# Editing a nanobody against an AraC/XylS-type protein

The target is an AraC/XylS-type helix-turn-helix protein from Hyphomicrobiales, possibly just one domain of it. The site is mostly helical, with a short exposed loop. The binder is a nanobody, numbered sequentially along its chain.

Target sequence: MIEQASAGTSLQAARRLIEANVPEPDLGPEFLCQRLGMSRAKLYRLFEPIGGVGAYIQQRRLTRAYHALTDPAQAHLYVGIIATRCGFGSASVFSRAFRQAFGLSPTDLRATHHHPDADNTNHADDNAFTSMRRQLLGMGAGRG

Starting nanobody: EVQLVESGGGLVQAGGSLRLSCVASGITLSNFGMAWYRQPPGNERDWVATINIYGTYYADSVKGRFTVSRDNAKNTLYLQMNSLEPEDTATYYCWDVWTQIWGQGTLVTVSS

Folding the sequences together gives this model.
């Protein structure tokens, strides 16, 4: 990876570093500044268009948690274990952030995904979940 | 059907003000980021402003003149544009940072 200013966008480098370190509880502005060799001011400006570095880190952690919660191979893991593996230090912080992002609790997502025959016609708004699921599952990613 | 629909564009004289609206349907506006971008005629799309649960962020060219806000009850994102200059002429788009869905745009023309 390049430390050189000319080898690609600084934003791409920061995003890759975040993705590789999602499980690390210490992932944050100080962590990134030290590894990328940039000031906090530069880091904050770099992430302004996408809502700030803190929000971006949380989005990446929540996305991994969503994938883990819907992965049949991980169905045996406690929700708290999944939260810890995604870098969350508190189950209550995780649950609140998850509900804010996806509109339901981690436990409910797992139950809905792994119990499809419940025939719950009162799903509040499948369009919102469908859009988020497409985004999380890489809709269009690998598409020609 | 997830859609973002902008409105409020039009012709305004330099120094004037305009408020753009972006109404979301099929999705709740994201608390993790909603943004305004603009595309001047013949140019690339430029970032203007972003709002999330942590605050608001602005491109240097619009700081102090533009204000982004949202009304969750109306599922609507706003851009208040004051002290408009001819260089603000562009098609303005709203964008959901999380879902990466774009609106179709609303044209703002600022005459000198």
């Amino acid at each position: 990876m390049i430390e050189q200013a000319s080898a690609g966008t600084s934003l791409q480098a920061a995003r890759r570093l975040i993705e590789a370190n999602v499980p690390e509880p210490d992932l944050g502005p100080e962590f990134l500044c030290q590894r990328l060799g940039m000031s906090r001011a530069k880091l904050y400006r770099l992430f302004e268009p996408i809502g700030g570095v803190g929000a971006y880190i949380q989005q990446r952690r929540l996305t991994r948690a969503y994938h883990a919660l819907t992965d049949p191979a991980q169905a045996h893991l406690y929700v708290g274990i999944i939260a810890t593996r995604c870098g969350f230090g508190s189950a209550s912080v995780f649950s609140r952030a998850f509900r804010q992002a996806f509109g339901l609790s981690p436990t409910d997502l797992r139950a809905t995904h792994h119990h499809p025959d419940a025939d719950n016609t009162n799903h509040a708004d499948d369009n919102a979940f469908t859009s988020m699921r497409r985004q999380l599952l890489g809709m269009g990613a690998g598409r020609g | 059907e997830v859609q973002l629909v902008e409105s409020g564009g039009g012709l305004v004289q330099a120094g004037g003000s305009l408020r753009l609206s972006c109404v979301a349907s099929g999705i709740t506006l994201s608390n993790f980021g909603m943004a305004w971008y603009r595309q001047p005629p013949g140019n690339e799309r430029d970032w203007v402003a972003t709002i999330n649960i942590y605050g608001t962020y602005y491109a240097d060219s619009v700081k102090g003149r533009f204000t982004v806000s949202r009304d969750n009850a109306k599922n609507t994102l706003y851009l208040q544009m004051n002290s408009l200059e001819p260089e603000d002429t562009a098609t303005y788009y709203c964008w959901d940072v999380w879902t990466q869905i774009w609106g179709q745009g609303t044209l703002v023309t600022v005459s000198s």

At the start, the binder's CDR2 lies along the target's Glu48–Ala55 stretch, hydrogen bonding to the loop backbone at Pro49 and Gly51. Framework Trp47 rests on target Glu48 and Pro49, and CDR3 Trp95 and Val97 on target Ile50. Binder Phe32 and Trp98 share a helical patch around target Leu62 and Ala101. This nanobody is the first lead.

All structures and outcomes here are computed, not measured.

## Design 1: T50R/Y57N/V97F/T99M

If you make T50R/Y57N/V97F/T99M, predicted binding goes down sharply. In the current lead, binder Thr50 and Tyr57 hydrogen bond to the target loop's backbone, Val97 sits against target Ile50, and Thr99 grazes target Gln135. The variant has no reliable pose. Arginine and phenylalanine may crowd the loop, while asparagine covers less of it than tyrosine does.

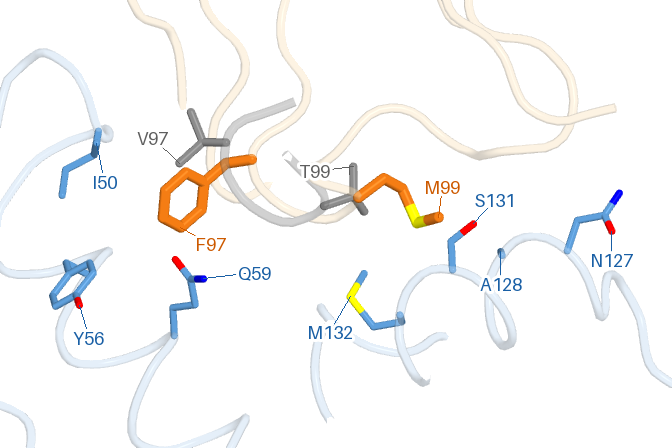
V97F and T99M (old side chains gray, new orange) are overlaid on the earlier pose near target Ile50, Gln59 and Met132 (blue). Each close-up shows one of several predicted models, with close polar atoms joined by dashes; the text counts only contacts that most of the models share.

## Design 2: Y54F/T99E

With Y54F/T99E, binding drops steeply, per the model. Binder Tyr54 leans on target Ala55, and phenylalanine keeps the ring but loses the hydroxyl. Glutamate puts a charge where CDR3 just reaches target Gln135. No trustworthy pose emerges, and the old contacts do not explain so large a loss.

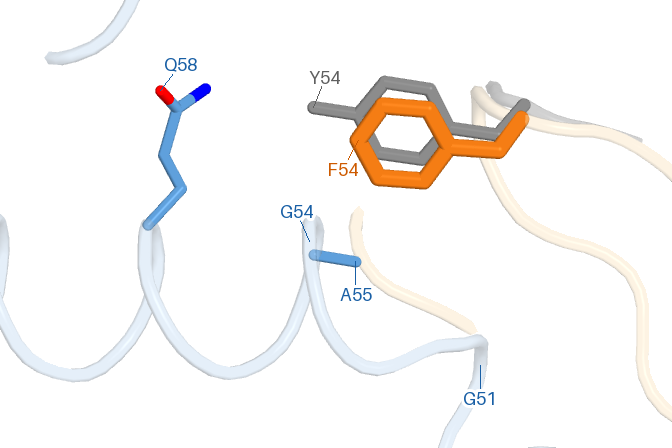
Y54F is overlaid on the earlier pose beside target Ala55 and Gln58.

## Design 3: G26A/F32Y/Y54V/V97I

Upon G26A/F32Y/Y54V/V97I, the complex is predicted to form far less readily. Binder Gly26 is peripheral, but Phe32, Tyr54 and Val97 cover target Leu62/Ala101, Ala55 and Ile50, respectively. An added hydroxyl, a lost ring or an extra carbon could each upset these nonpolar fits. The pose is too uncertain to tell.

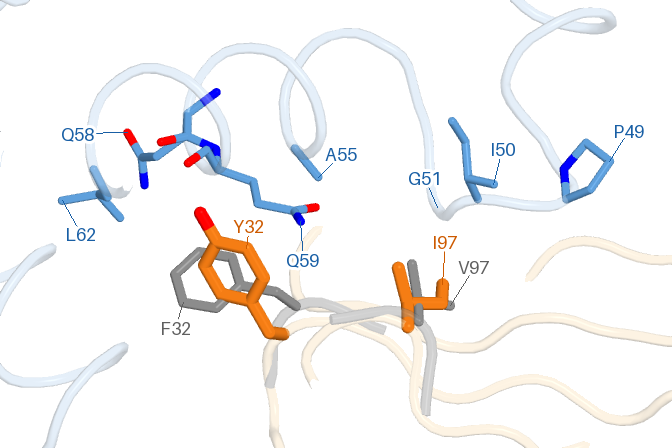
F32Y and V97I are placed on the earlier pose near target Ile50, Gln59 and Leu62.

## Design 4: G26N/Y57L

Our calculations indicate that G26N/Y57L strongly disfavors complex formation, leaving no dependable pose. Binder Gly26 only brushes target Asn127 and Ala128. Tyr57 lies against target Glu48 and Gly51 and hydrogen bonds to the Gly51 backbone. Leucine offers neither a flat ring nor a polar group, making it the likelier cause.

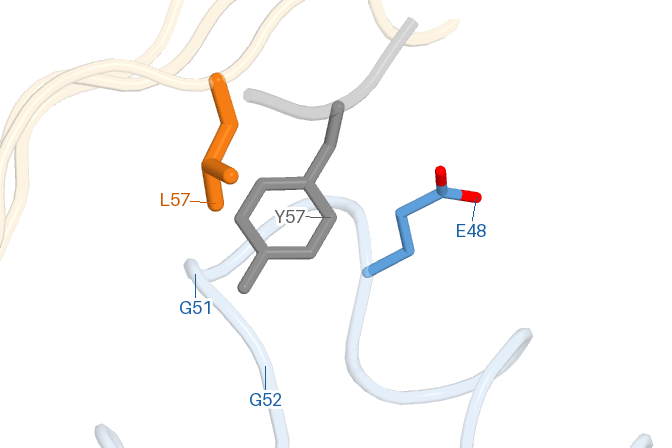
Y57L is shown with target Glu48, Gly51 and Gly52.

## Design 5: F32Y/Y57K/Y58Q

If you make F32Y/Y57K/Y58Q, expected binding falls a long way, and the binder cannot be placed with confidence. Binder Tyr58 has no lasting contact to lose. The other edits bring a hydroxyl toward nonpolar target Leu62 and Ala101 and take the ring off the target loop. Either could be costly.

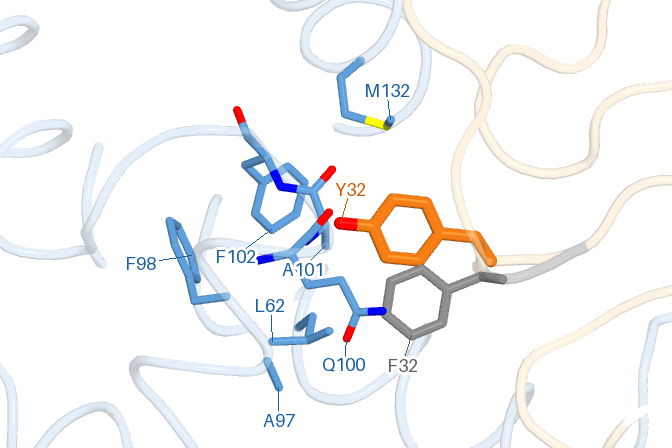
F32Y is overlaid on the earlier pose near target Leu62, Ala101 and Phe102.

## Design 6: Y57K/T99R

Trying Y57K/T99R sends modelled binding far down. Lysine at binder position 57 might seem a match for target Glu48, but no reliable pose supports a salt bridge. A flexible chain probably substitutes poorly for a ring lying on target Gly51. Arginine, replacing the marginal binder Thr99, may also contribute.

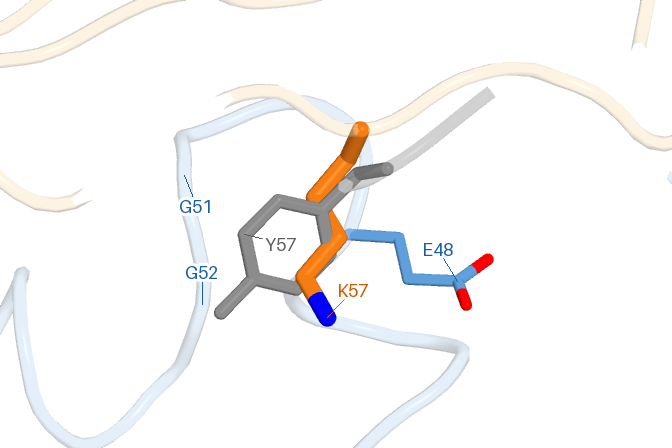
Y57K is shown beside target Glu48, Gly51 and Gly52.

## Design 7: F32L/Y57K

Upon F32L/Y57K, the modelled complex forms much less readily and has no settled geometry. Leucine keeps binder position 32 hydrophobic but offers less surface to target Leu62 and Ala101. Since binder Tyr57 also leaves the target loop, this says little about leucine alone.

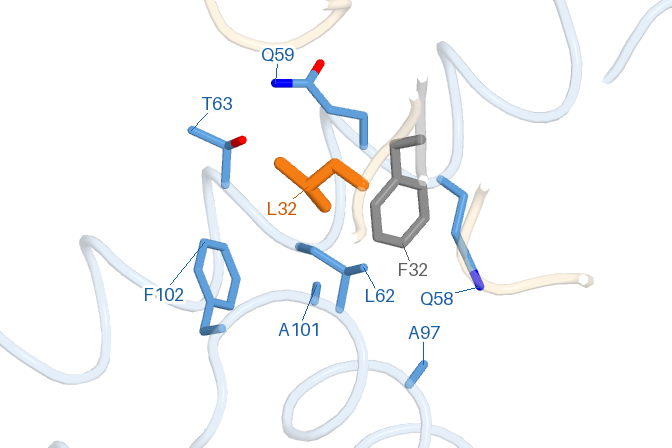
F32L is shown among target Gln59, Leu62, Ala101 and Phe102.

## Design 8: T50H/Y54S/W98V/Q100T

The calculations indicate that T50H/Y54S/W98V/Q100T heavily disfavors the complex, and no clear pose results. Binder Trp98 spans target Gln59, Leu62, Ala101 and Phe102, an area valine is unlikely to cover. The binder also loses its ring on target Ala55 and the threonine bonded to target Pro49. Only binder Gln100 has no steady contact at stake.

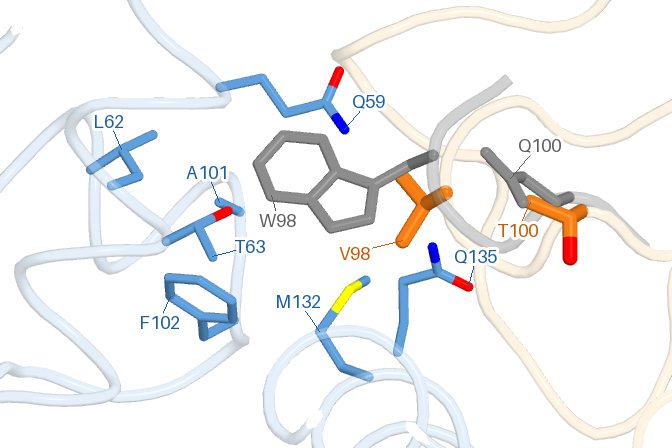
W98V and Q100T are placed on the earlier pose near target Gln59, Leu62 and Phe102.

## Design 9: I27V/S30G/G33N

If you make I27V/S30G/G33N, predicted binding goes up. In CDR1, Val27 skims target Ala128 as isoleucine did, and position 30 stays off the target. Binder Asn33 adds a hydrogen bond to the target Ile50 backbone, which glycine did not make. The pose shifts, and binder Phe32 leaves target Leu62 and Ala101. The new bond may help, though it is not tested alone. This becomes the current lead.

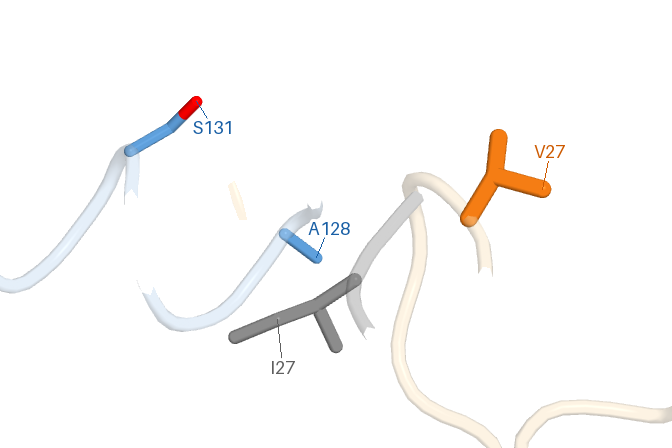
I27V is shown next to target Ala128 and Ser131.

## Design 10: D96E/W98D

With D96E/W98D, binding plunges, per the model, and the pose becomes unreliable. In the current lead, binder Asp96 rests on target Phe129, while Trp98 keeps its helical patch and also reaches target Arg133. Glutamate lengthens the first side chain. Aspartate swaps the broad indole for a small charged group, probably ill suited to target Leu62 and Phe102.

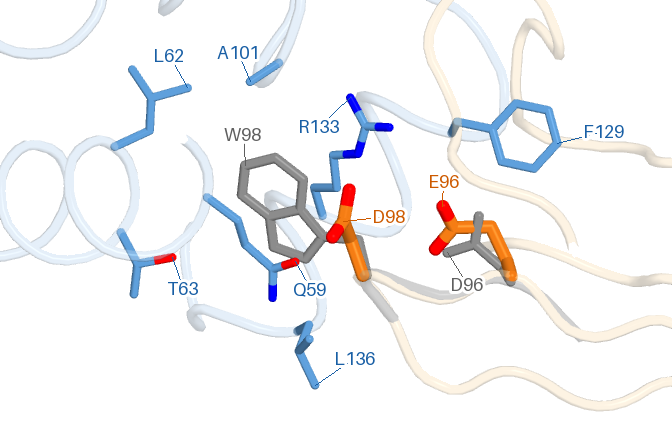
W98D and D96E are overlaid on the earlier pose near target Leu62, Phe129 and Arg133.

## Design 11: Y57N/D96N

Upon Y57N/D96N, the complex is computed to form far less readily, with no firm pose. D96N keeps the shape facing target Phe129 but removes the charge. At binder position 57, asparagine can hydrogen bond, yet may be too short to reproduce tyrosine's contacts with target Glu48 and Gly51.

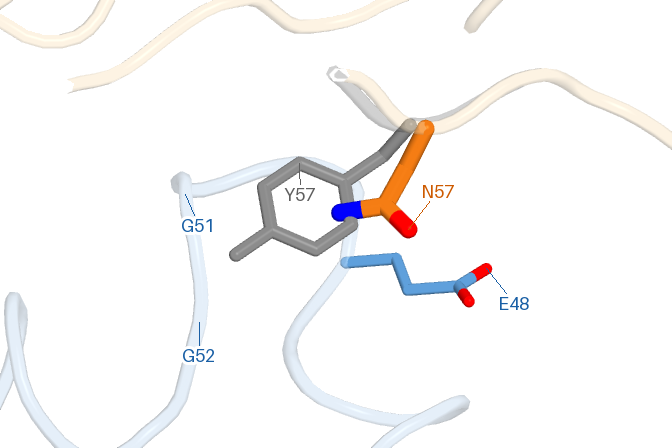
Y57N is placed on the earlier pose by target Glu48, Gly51 and Gly52.

## Design 12: Y57K/Y58D

Our calculations indicate that Y57K/Y58D strongly disfavors the complex, whose pose is unresolved. Binder Tyr58 now grazes target Glu48, so aspartate could be repelled. The more consistent suspect is the loss of binder Tyr57, since lysine, leucine and asparagine there all accompany large predicted losses.

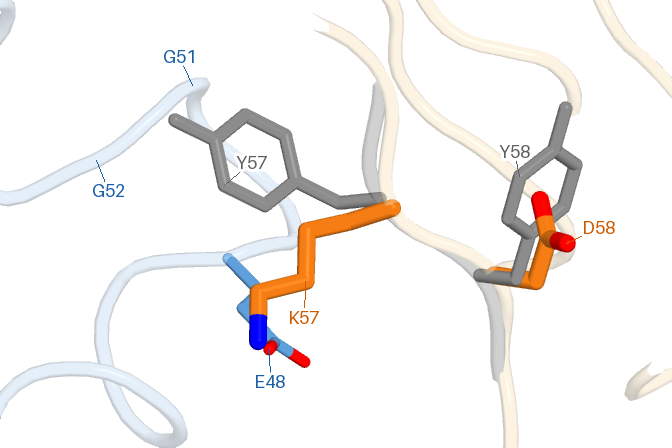
Y57K and Y58D are overlaid on the earlier pose near target Glu48, Gly51 and Gly52.

## Design 13: N31R/N33G/Y58E/Q100E

If you make N31R/N33G/Y58E/Q100E, expected binding goes up. Binder Asn31 only brushed target Gln100, whereas the longer Arg31 hydrogen bonds to the target Ala101 backbone and lies against Phe102. Binder Glu100 forms a salt bridge with target Arg15, where neutral glutamine had no steady partner. Binder Glu58 has no lasting contact, and restoring Gly33 gives up the bond to target Ile50, so that bond appears dispensable.

The pose shifts: binder Phe32 gains target Gln59 and Ala101, while Trp98 leaves Ala101. No single edit can be credited, and all four pass into the current lead.

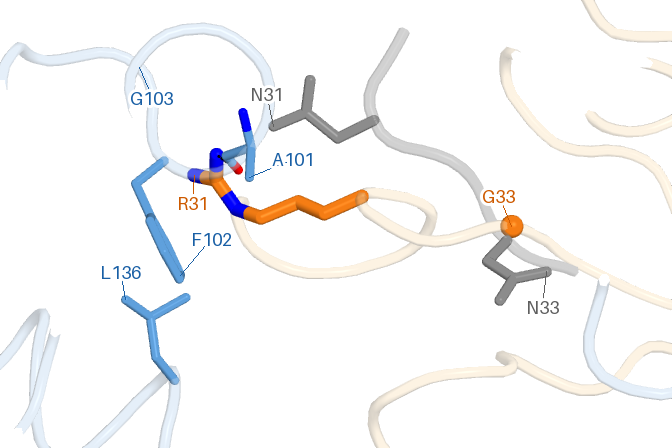
N31R and N33G are shown near target Ala101 and Phe102, with the old binder laid onto the new pose.

## Design 14: T28I/T50S/Y54R/V97Y

Trying T28I/T50S/Y54R/V97Y lowers modelled binding sharply and yields no credible pose. Binder Thr28 has no steady contact, but Thr50 both hydrogen bonds to target Pro49 and presses against it. Serine keeps the hydroxyl and loses the methyl. Arginine brings charge to target Ala55, and tyrosine may be too bulky against target Ile50.

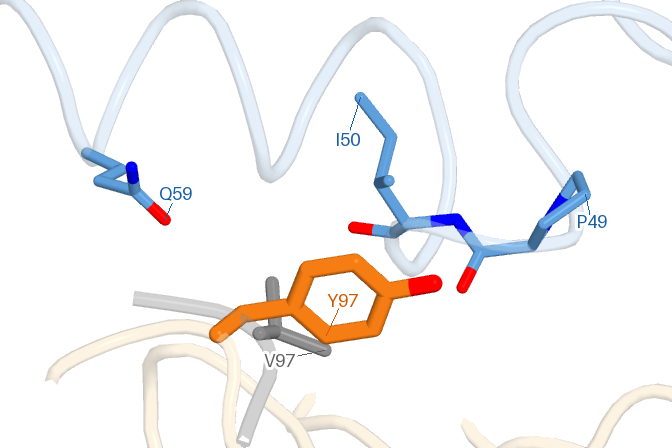
V97Y is placed on the earlier pose beside target Pro49, Ile50 and Gln59.

## Design 15: V27Q/T50H/Y57L

Upon V27Q/T50H/Y57L, the predicted complex forms much less readily, and the binder's placement is uncertain. Binder Val27 makes no steady contact in the current lead. The other edits replace the side chains of two residues bonded to the target loop's backbone, at Pro49 and Gly51, plausibly loosening CDR2's hold.

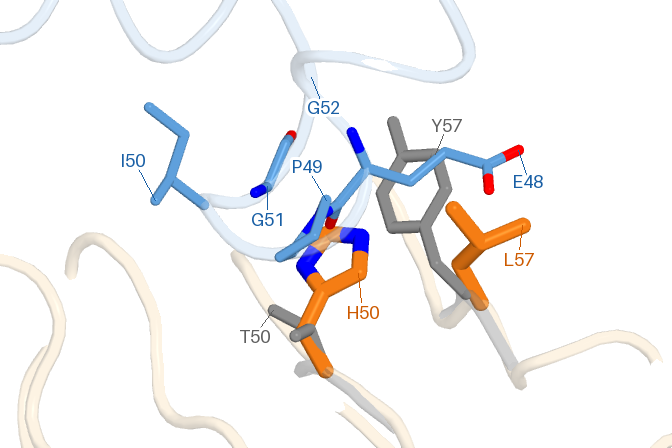
T50H and Y57L are overlaid on the earlier pose along target Glu48 to Gly52.

## Design 16: T28F/R31I

The calculations indicate that T28F/R31I favors complex formation. Binder Thr28 had no steady partner, whereas Phe28 settles onto target Ala128, Ser131 and Met132. Binder Ile31 gives up arginine's backbone hydrogen bond and its contact with target Phe102, but sits against target Ala101. The added nonpolar surface plausibly outweighs the lost bond, though neither edit is isolated. This becomes the current lead.

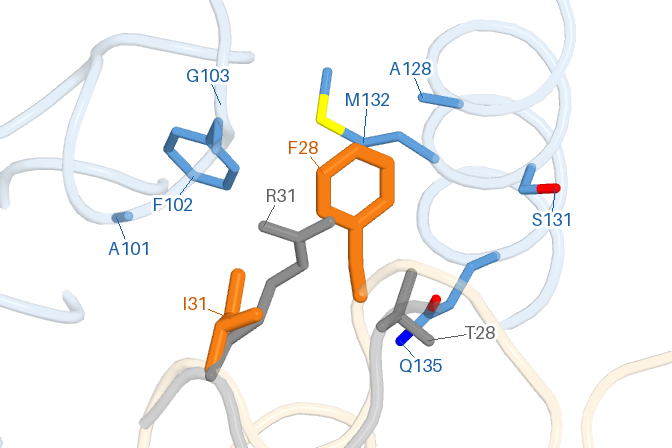
T28F and R31I are shown with target Ala101, Phe102, Ala128, Ser131 and Met132.

## Design 17: V27I/F28T/L29I/I31D

If you make V27I/F28T/L29I/I31D, predicted binding goes down. Binder Val27 and Phe28 cover the target helix around Ala128 and Ser131, and their replacements make no steady contact. Binder position 29 loses a faint touch on target Gln135, and Asp31 merely grazes target Gln100 instead of resting on Ala101. The pose shifts, and binder Phe32 loses target Phe102. This fits a benefit from hydrophobic CDR1 contacts.

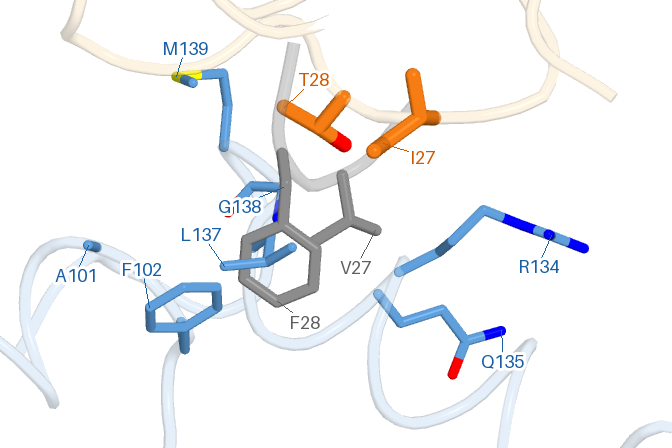
F28T and V27I are shown with target Phe102, Gln135 and Met139.

## Design 18: F28L/I31P/N52K/E100A

With F28L/I31P/N52K/E100A, binding drops steeply, per the model, leaving no reliable pose. Leucine shrinks the binder's surface facing target Met132, and proline constrains CDR1 beside target Ala101. Lysine replaces the asparagine bonded to target Gly51, and alanine cannot form the salt bridge with target Arg15. Any of these could contribute.

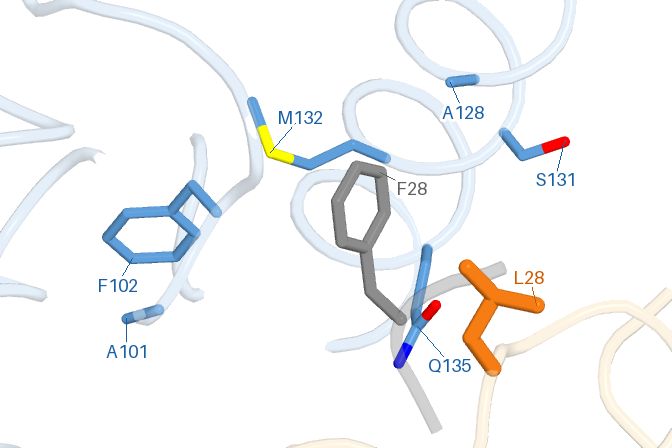
F28L is placed on the earlier pose near target Ala128, Ser131 and Met132.

## The resulting nanobody

Design 16 is the best overall, with a confidently modelled interface and far better predicted binding than the start. It carries I27V/T28F/S30G/N31I/Y58E/Q100E.

Final sequence: EVQLVESGGGLVQAGGSLRLSCVASGVFLGIFGMAWYRQPPGNERDWVATINIYGTYEADSVKGRFTVSRDNAKNTLYLQMNSLEPEDTATYYCWDVWTEIWGQGTLVTVSS

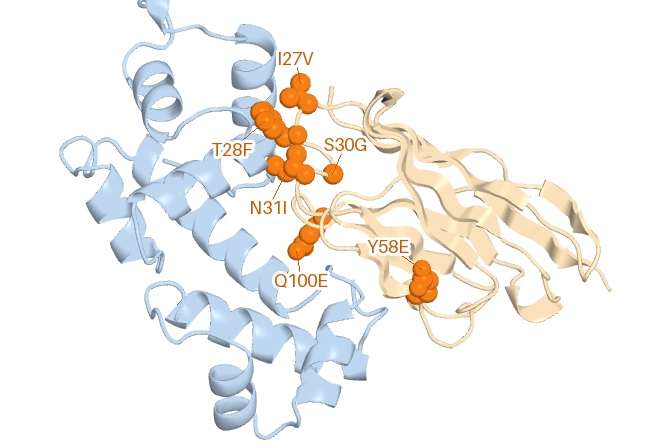
The whole final complex is shown with the target pale blue, the binder pale orange and side chains that differ from the start as orange spheres.

## What this target wants

Because the edits come in groups, these preferences are inferences from the predictions.

At the target loop, the predictions favor keeping the original binder residues: compact, polar Thr50 and Asn52 for backbone hydrogen bonds, Tyr57 against target Glu48 and Gly51, and Tyr54 on target Ala55. Binder Trp47, Trp95 and the small Val97 supply nonpolar cover for target Pro49 and Ile50.

On the helices, they favor aromatic and hydrophobic surface. Binder Phe32 and Trp98 share target Gln59 and Phe102, with Phe32 also on Leu62 and Ala101, and Trp98 reaching Leu136 and hydrogen bonding to Thr63. Binder Val27 and Phe28 cover the target's Ala128–Met132 patch, Ile31 meets target Ala101, and binder Thr99 and Ile101 rest on target Met139. An acidic side chain at binder position 100 suits target Arg15.

The predictions argue against replacing binder Tyr57, shrinking Trp98 or Phe28, and adding bulk at binder positions 50 and 97. Even a conservative swap at binder position 32 or 54 warrants caution.